# Interface substitutions in a minibinder against a streptococcal protein

## The starting design and its pose

The starting design is a 92-residue minibinder that lays three helices against a largely helical surface of its target, a carboxymuconolactone decarboxylase-like domain-containing protein from Streptococcus. All structures and changes in binding described here are computed predictions, and none has been checked by experiment.

Target sequence: MTQSRFDIGLEKFAEIDGELGQATKENLDQISPDLSRMVIEMFGDVYKREGLPLRTRELIAISTLLAMGGCEEQLRMHTYAALSAGVTKEEIVEILIQDINYCGIARVLNAAKVIKDVLA

Starting binder sequence: SDDDDEKRAELRNLVRIGEKMAKFGLKVHAERAASGDPNAKKILKAVEKLTDRSMKEIYRIYDDDDDDDDLDDKIERIREIEHKYMLATIFA

Predicted complex (target, then binder):
């Protein structure tokens, strides 16, 4: 047992950008040191997993954020991330169509507004 | 060849996606910092530096004529930069 989940989470932030990682930790500490620790540990736990390809994770993220509603910033960024990972515009439209059956037209139309902007 | 033309179009699109990601990431963090919260301001400064570094590297990869025969590698390298950028800015 040589490296804690907390240290792994911090290491993952530092691999991207140490200054941003430290600023993120300090911001969360202002809310609660316990919350900060939990968020950082969960980041490391989830980020290390290899059970699904990146593009699959992004498709799931888009559908999940659509269903939750009220997640427009996250939906927009994950739509960009999906496109970056090689997901096609046509595949994203298929998510919208499929989710009519599971999330209802109101959720889908709200999400389509955000996604239309990204796809333009 | 037609295959190379398709990959060059994909490469151009990927750079455009990176530009949109960067613009949106900066917008989100600038809006959070507008409240005057010192922590949000620190995060914005870090995001600005990361955005500048990320886009400079994307453009260097895109513009490198010496690697034009390795279009798949260029695409993969730019996707990696964009993936890391997305993770950092979402969790900040």
């Amino acid at each position: 047992m040589t490296q804690s989940r907390f240290d792994i989470g911090l290491e993952k932030f530092a691999e991207i950008d140490g200054e941003l990682g430290q600023a993120t930790k300090e911001n969360l500490d202002q809310i609660s040191p316990d919350l900060s620790r939990m968020v950082i540990e969960m980041f490391g736990d989830v980020y290390k997993r290899e059970g699904l390809p990146l593009r699959t994770r992004e498709l799931i993220a888009i559908s999940t954020l659509l269903a939750m509603g009220g997640c427009e910033e996250q939906l927009r960024m994950h739509t960009y991330a999906a496109l970056s990972a090689g997901v096609t515009k046509e595949e994203i439209v298929e998510i919208l169509i499929q989710d009519i059956n599971y999330c209802g037209i109101a959720r889908v139309l709200n999400a389509a507004k955000v996604i239309k902007d990204v796809l333009a | 060849s037609d295959d190379d033309d398709e990959k060059r179009a994909e490469l151009r699109n990927l750079v455009r996606i990176g530009e949109k990601m960067a613009k949106f990431g900066l917008k989100v963090h600038a809006e959070r910092a507008a409240s005057g919260d010192p922590n949000a301001k620190k995060i914005l400064k870090a995001v600005e530096k990361l955005t500048d570094r990320s886009m400079k590297e994307i453009y260097r990869i895109y513009d490198d004529d010496d690697d034009d025969d390795d279009l798949d590698d260029k695409i993969e390298r730019i996707r990696e930069i964009e993936h890391k950028y997305m993770l950092a800015t979402i969790f900040a």

Binder helix 1 rests Ile17, Met21 and Phe24 on a patch that includes target Met77, Tyr80 and Leu83. Helix 2 covers target Leu20 and Ala23 and forms salt bridges with target Asp17, Glu19 and Glu26. Helix 3 runs from binder Arg79, beside target Ser84, to binder Phe91, which meets target Phe13 and Phe43. Each mutant is built on the current lead, the best design so far, and compared with it.

## Polar edges and aromatic contacts

Against the target, the arginine 79 to histidine mutant is predicted to perform worse than the starting design. This helix 3 position keeps its hydrogen bond to the backbone of target Ser84 and its contact with target Ala85, and now reaches target Leu54. However, neither it nor binder Glu82 still packs against Ser84, suggesting that the shorter side chain covers this spot less well. The swap is dropped.

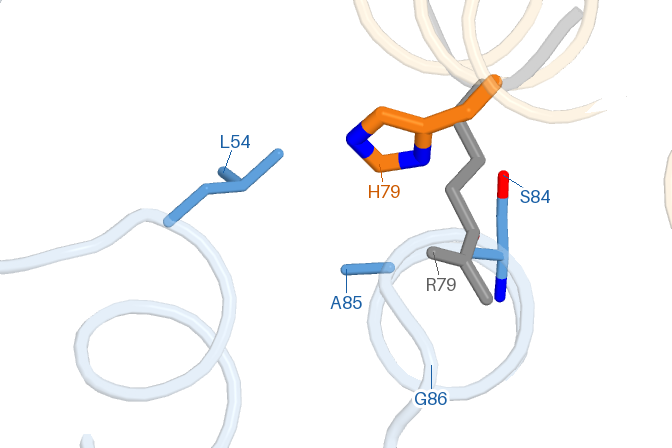
Arginine 79 to histidine, with the old side chain in gray, the new one in orange, and target Leu54, Ser84, Ala85 and Gly86 in blue. The close-ups each come from a single predicted structure, whose polar contacts are dashed; the text goes by what most predictions agree on, which may be fewer bonds.

The mutant combining phenylalanine 24 to isoleucine, alanine 40 to phenylalanine and lysine 49 to arginine is classed as affinity-enhancing in the prediction. On helix 1, Ile24 retains target Arg76, Met77 and Tyr80 but leaves target Glu73, which loses both its salt bridge with binder Arg32 and its closeness to the like-charged binder Glu31. On helix 2, Phe40 only grazes target Asn27, and Arg49 preserves the salt bridge to target Glu19. Relief of charge repulsion may contribute, although no single swap can be credited. All three pass into the current lead.

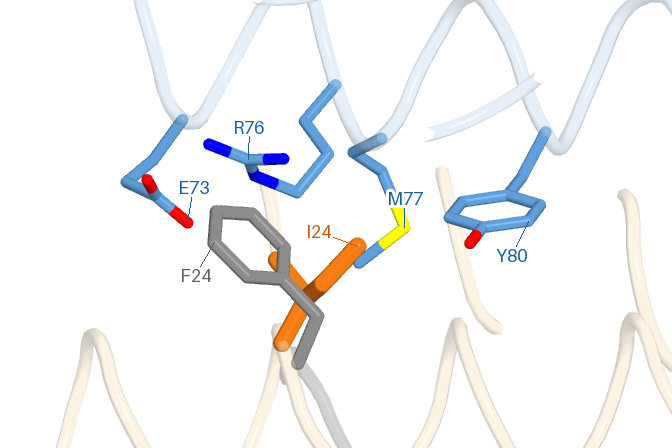
Phenylalanine 24 to isoleucine, beside target Glu73, Arg76, Met77 and Tyr80.

Together, leucine 14 to phenylalanine, lysine 42 to arginine and leucine 87 to isoleucine are computed to be strongly unfavorable. Position 14 on helix 1 shifts from target Ser84 to Leu83, position 87 on helix 3 trades target Ile16 for Phe43, and position 42 on helix 2 keeps its partners. Binder His83 gains contacts, but binder Ile17 leaves target Ser84 and binder Met21 leaves target Met77 and Ala81. Poorer seating of helix 1 is a plausible cause, and the set is discarded.

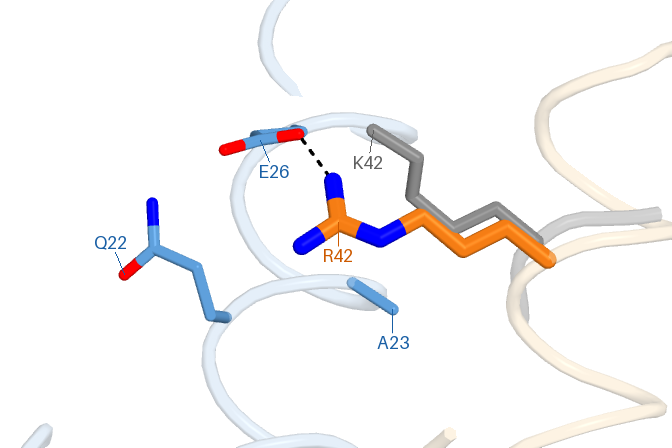
Lysine 42 to arginine, with target Gln22, Ala23 and Glu26.

Introduced into the binder, asparagine 39 to glutamate, arginine 79 to leucine and phenylalanine 91 to lysine give a predicted affinity that is severely compromised. In the current lead, binder Asn39 meets target Asn27 and Gln30, Arg79 bonds to the target Ser84 backbone, and Phe91 lies against target Val39 and Phe43. The mutant cannot be placed reliably and is not kept. Leucine has no side-chain hydrogen bond donor and lysine suits a nonpolar patch poorly, but the effects cannot be separated.

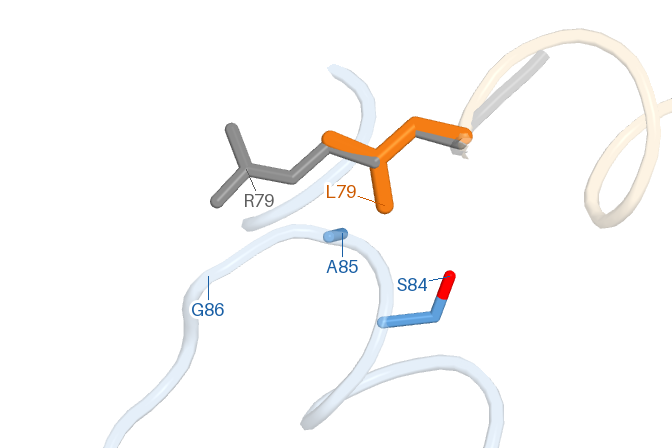
Arginine 79 to leucine, overlaid on the earlier design's pose, with target Ser84, Ala85 and Gly86.

The arginine 49 to lysine mutant is predicted to perform on par with the current lead. Either cation on helix 2 pairs with target Glu19, so the earlier gain probably comes from binder position 24, position 40 or both. Arg49 stays.

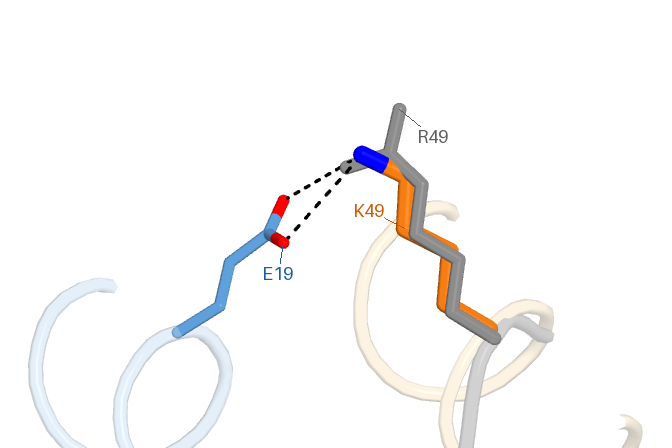
Arginine 49 to lysine, next to target Glu19.

A mutant carrying isoleucine 24 to phenylalanine, phenylalanine 40 to alanine and phenylalanine 91 to leucine is modelled as affinity-reducing. Binder Phe24 again touches target Glu73, whose salt bridge with binder Arg32 and proximity to binder Glu31 both return. Ala40 has no lasting target contact, and Leu91 keeps target Phe43 while exchanging Val39 for Phe13. The result fits a benefit from Ile24 or Phe40, though the smaller residue at 91 may share responsibility. None is retained.

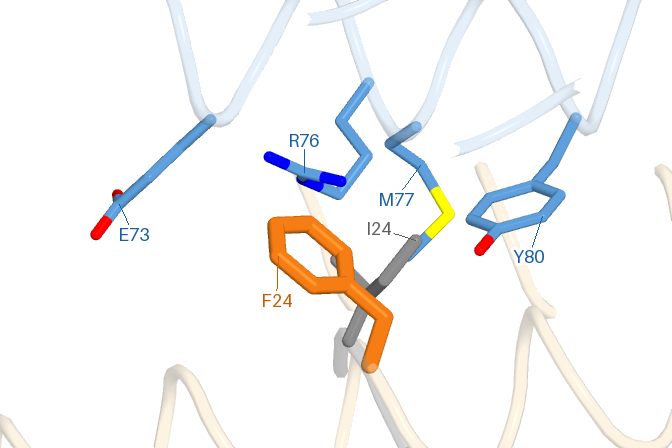
Isoleucine 24 to phenylalanine, among target Glu73, Arg76, Met77 and Tyr80.

## The surfaces around target Met77 and Ala23

The combination of isoleucine 43 to serine, methionine 86 to glutamine and isoleucine 90 to aspartate is predicted to be highly unfavorable. Beforehand, Ile43 on helix 2 covers target Ala23, Thr24 and Asn27. On helix 3, Met86 covers target Met77, His78 and Ala81, and Ile90 touches target Gln74 and Met77. With all three made polar, no dependable pose emerges. Lost hydrophobic packing is a likely reason, though it cannot be assigned to one position, and the mutant is set aside.

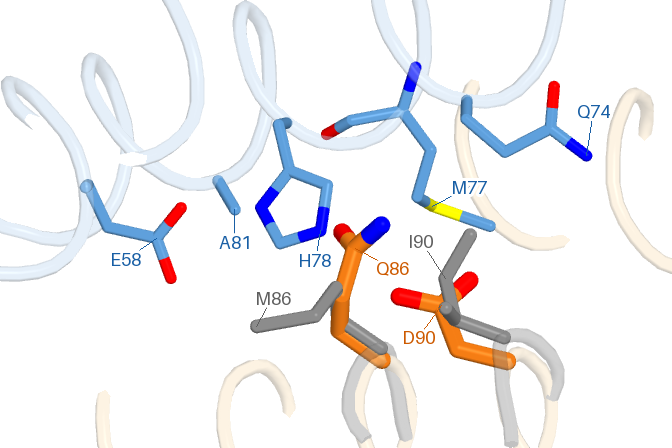
Methionine 86 to glutamine and isoleucine 90 to aspartate, overlaid on the earlier design's pose, with target Glu58, Gln74, Met77, His78 and Ala81.

Introducing alanine 46 to arginine leaves the expected affinity conserved. This helix 2 residue still lies against target Glu19 and Leu20 and adds a salt bridge to Glu19. That carboxylate already pairs with binder Arg49, which may explain why another cation adds little. Ala46 remains.

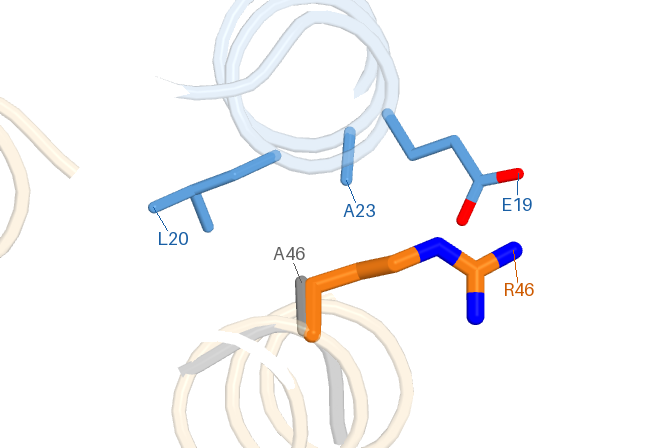
Alanine 46 to arginine, with target Glu19, Leu20 and Ala23.

Against the target, the methionine 21 to histidine mutant performs far worse than the current lead in the prediction. Met21 on helix 1 spans target Met77, Tyr80 and Ala81, whereas histidine reaches only Tyr80. Binder Met86 also loses target Met77 and His78, and binder Arg79 loses its bond to the target Ser84 backbone. A rigid, polar ring seems to unsettle packing shared by helices 1 and 3, so methionine is kept.

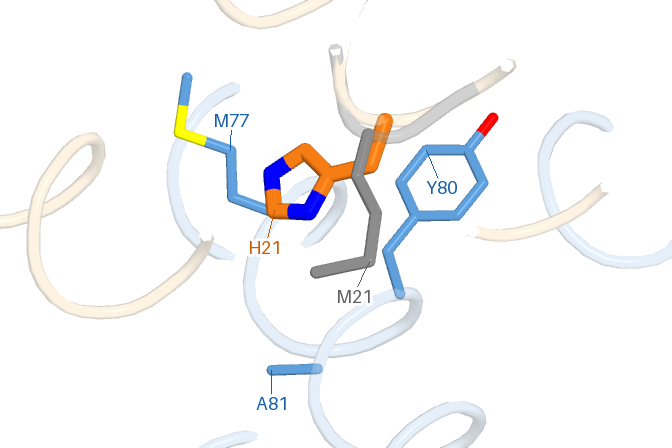
Methionine 21 to histidine, beside target Met77, Tyr80 and Ala81.

The isoleucine 43 to leucine mutant has a computed classification of affinity-neutral. Leucine holds on to target Ala23 but gives up target Thr24 and Asn27, suggesting that those contacts are dispensable when a similar nonpolar residue fills the site. The current lead keeps Ile43.

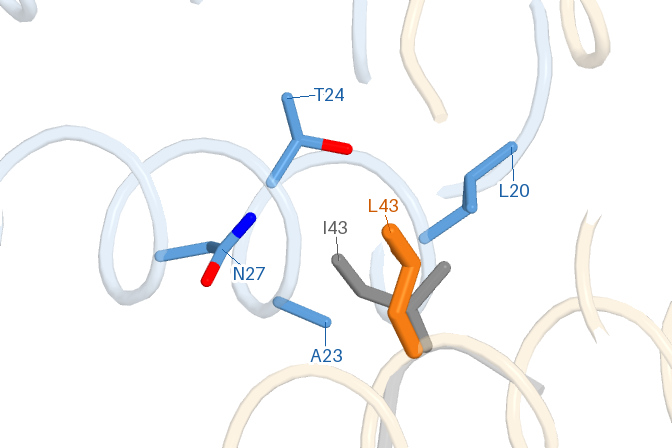
Isoleucine 43 to leucine, with target Leu20, Ala23, Thr24 and Asn27.

Swapping lysine 42 to proline has no appreciable effect on predicted binding. The salt bridge to target Glu26 disappears, and contact with target Ala23 becomes marginal. The bridge therefore appears to contribute little, although the contacts do not explain why helix 2 tolerates a usual helix breaker. The swap is not adopted.

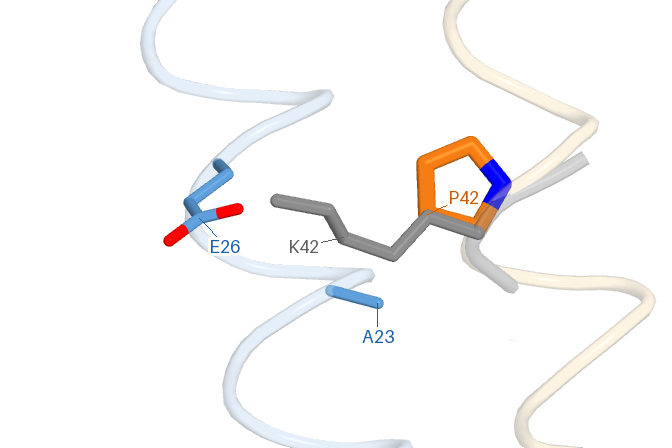
Lysine 42 to proline, near target Ala23 and Glu26.

With asparagine 39 to serine, phenylalanine 40 to serine and isoleucine 43 to alanine, the binder's modelled affinity is compromised. Ser39 hydrogen bonds to target Asn27 and Gln30, but Ser40 makes no persistent contact, and Ala43 merely brushes target Leu20 in place of isoleucine's broader packing. New contacts elsewhere, including binder Leu50 with target Leu20, apparently do not make up for the thinner face of helix 2. The current lead stands.

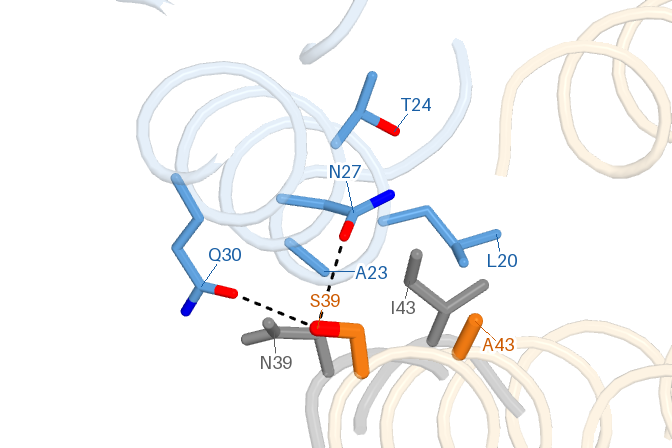
Asparagine 39 to serine and isoleucine 43 to alanine, with target Leu20, Ala23, Thr24, Asn27 and Gln30.

## The face of binder helix 3

The phenylalanine 91 to alanine mutant is expected to perform worse than the current lead. The ring rests on target Val39 and Phe43, while alanine makes no stable contact with the target. Because this swap is made alone, it supports a need for nonpolar bulk at the end of helix 3. Phe91 is retained.

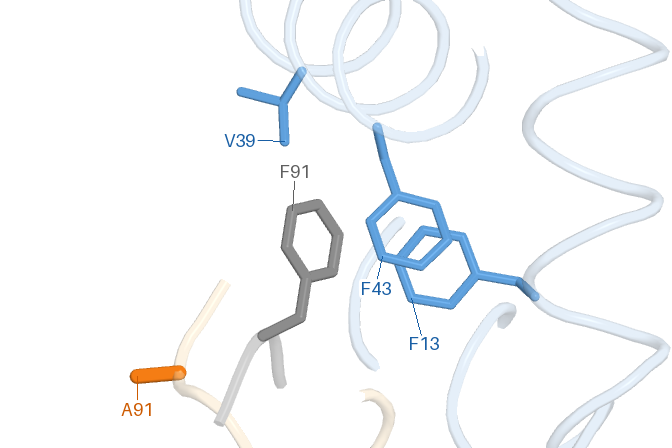
Phenylalanine 91 to alanine, with target Phe13, Val39 and Phe43.

For arginine 79 to tryptophan, the predicted classification is sharply affinity-reducing. Arginine lies along target Ser84 and Ala85 and bonds to the Ser84 backbone, whereas the mutant has no trustworthy placement. Taken with the histidine result, this suggests that the site prefers a long, flexible, charged donor to a ring. Arg79 stays.

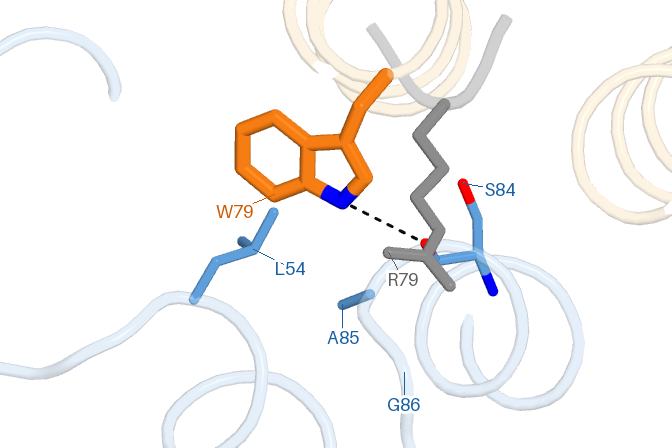
Arginine 79 to tryptophan, with target Leu54, Ser84, Ala85 and Gly86.

On its own, isoleucine 90 to aspartate is computed to be favorable. Packing against target Gln74 and Met77 gives way to a hydrogen bond with target His78, whose imidazole is a natural partner for a carboxylate. That bond appears to be worth more than the nonpolar contact it replaces. The earlier triple mutant containing Asp90 therefore probably suffers from Ser43, Gln86 or the combination. Asp90 joins the current lead.

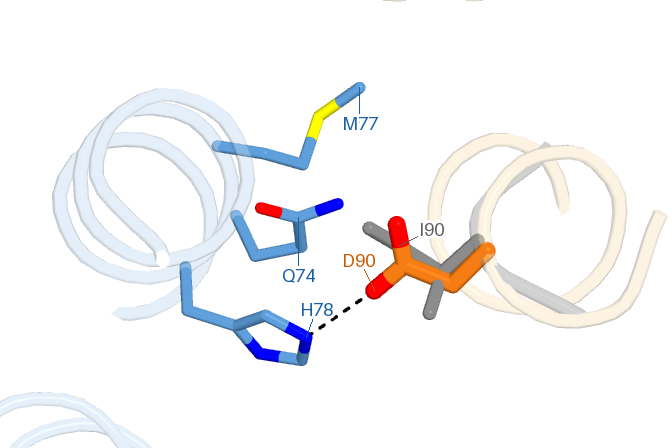
Isoleucine 90 to aspartate, beside target Gln74, Met77 and His78.

Placed in this background, leucine 87 to phenylalanine gives a predicted affinity that is conserved. The ring keeps target Tyr47 and exchanges target Ile16 for Phe43 and Val46, while binder Leu50, Arg53 and Lys84 take up contact with Ile16. The gains and losses seem to balance, and Leu87 remains.

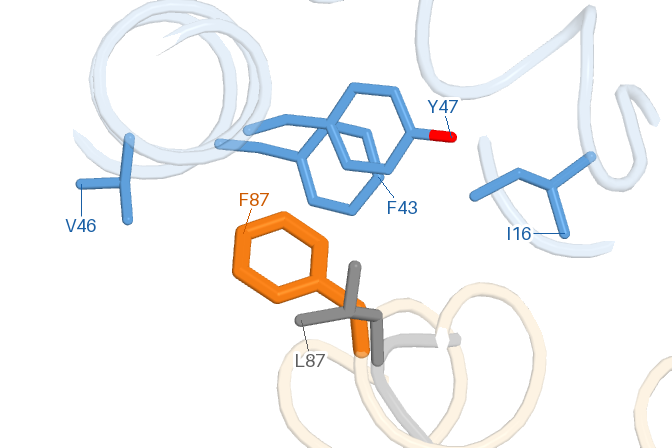
Leucine 87 to phenylalanine, among target Ile16, Phe43, Val46 and Tyr47.

The methionine 86 to proline mutant is predicted to perform far worse than the current lead. Methionine reaches target Met77, His78 and Ala81, and the mutant yields no reliable arrangement of the complex. Proline removes both that reach and a backbone hydrogen bond donor within helix 3, either of which could matter. Met86 is kept.

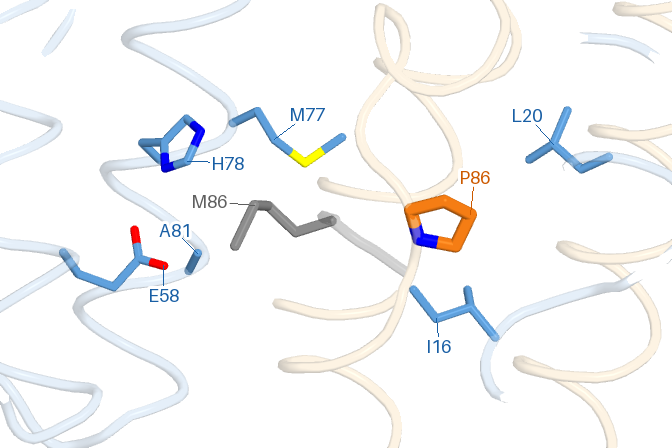
Methionine 86 to proline, overlaid on the earlier design's pose, with target Ile16, Leu20, Glu58, Met77, His78 and Ala81.

## Contacts with target Ser84 and Asn27

The mutant with leucine 14 to methionine, asparagine 39 to alanine and isoleucine 43 to alanine is modelled as strongly affinity-reducing. In the current lead, binder Leu14 touches target Ser84, Asn39 touches target Asn27, and Ile43 covers target Ala23 and Asn27. The new pose is too uncertain to interpret. Both mutants containing Ala43 lose ground, hinting that bulk matters there, but neither isolates that swap. These changes are left out.

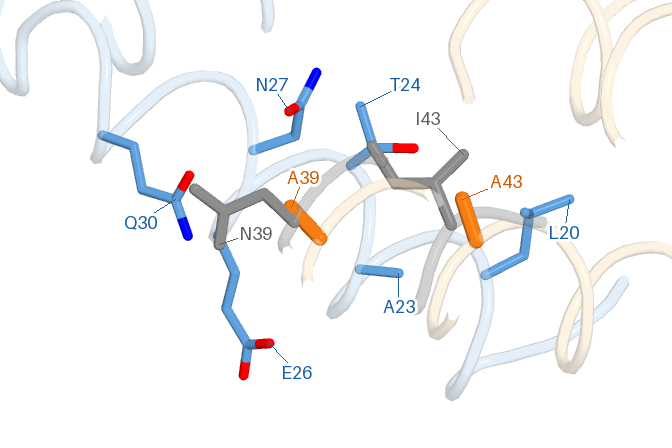
Isoleucine 43 to alanine and asparagine 39 to alanine, with target Leu20, Ala23, Thr24, Glu26, Asn27 and Gln30.

## The interface as a whole

The best design carries phenylalanine 24 to isoleucine, alanine 40 to phenylalanine, lysine 49 to arginine and isoleucine 90 to aspartate. It is predicted to bind far better than the starting design, and its interface is modelled with confidence.

Final binder sequence: SDDDDEKRAELRNLVRIGEKMAKIGLKVHAERAASGDPNFKKILKAVERLTDRSMKEIYRIYDDDDDDDDLDDKIERIREIEHKYMLATDFA

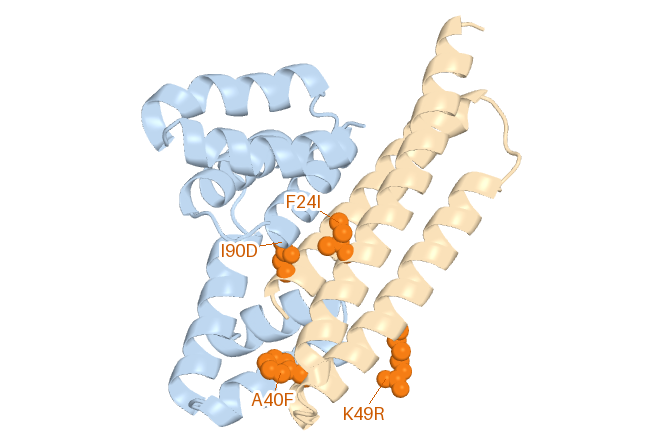
The whole final complex, with the target in pale blue, the binder in pale orange and the side chains that differ from the start as orange spheres.

The predictions favor a nonpolar center, with flexible methionines at binder positions 21 and 86 covering target Met77 and Ala81. Around it, they favor a large hydrophobic residue at 91 against target Phe43, leucine or phenylalanine at 87, and probably isoleucine or leucine at 43. Binder Ile24 and Phe40 are favored as a pair, perhaps partly because binder Glu31 then lies away from target Glu73.

The best-supported polar contacts are binder Arg79 with the backbone of target Ser84 and binder Asp90 with target His78. The salt bridges tested on helix 2 are more forgiving: position 49 accepts lysine or arginine, and adding a bridge at 46 or removing one at 42 hardly changes predicted binding. The predictions disfavor histidine or tryptophan at binder position 79, histidine at 21, proline at 86 and alanine at 91, as well as combinations that strip nonpolar bulk from the region around position 43.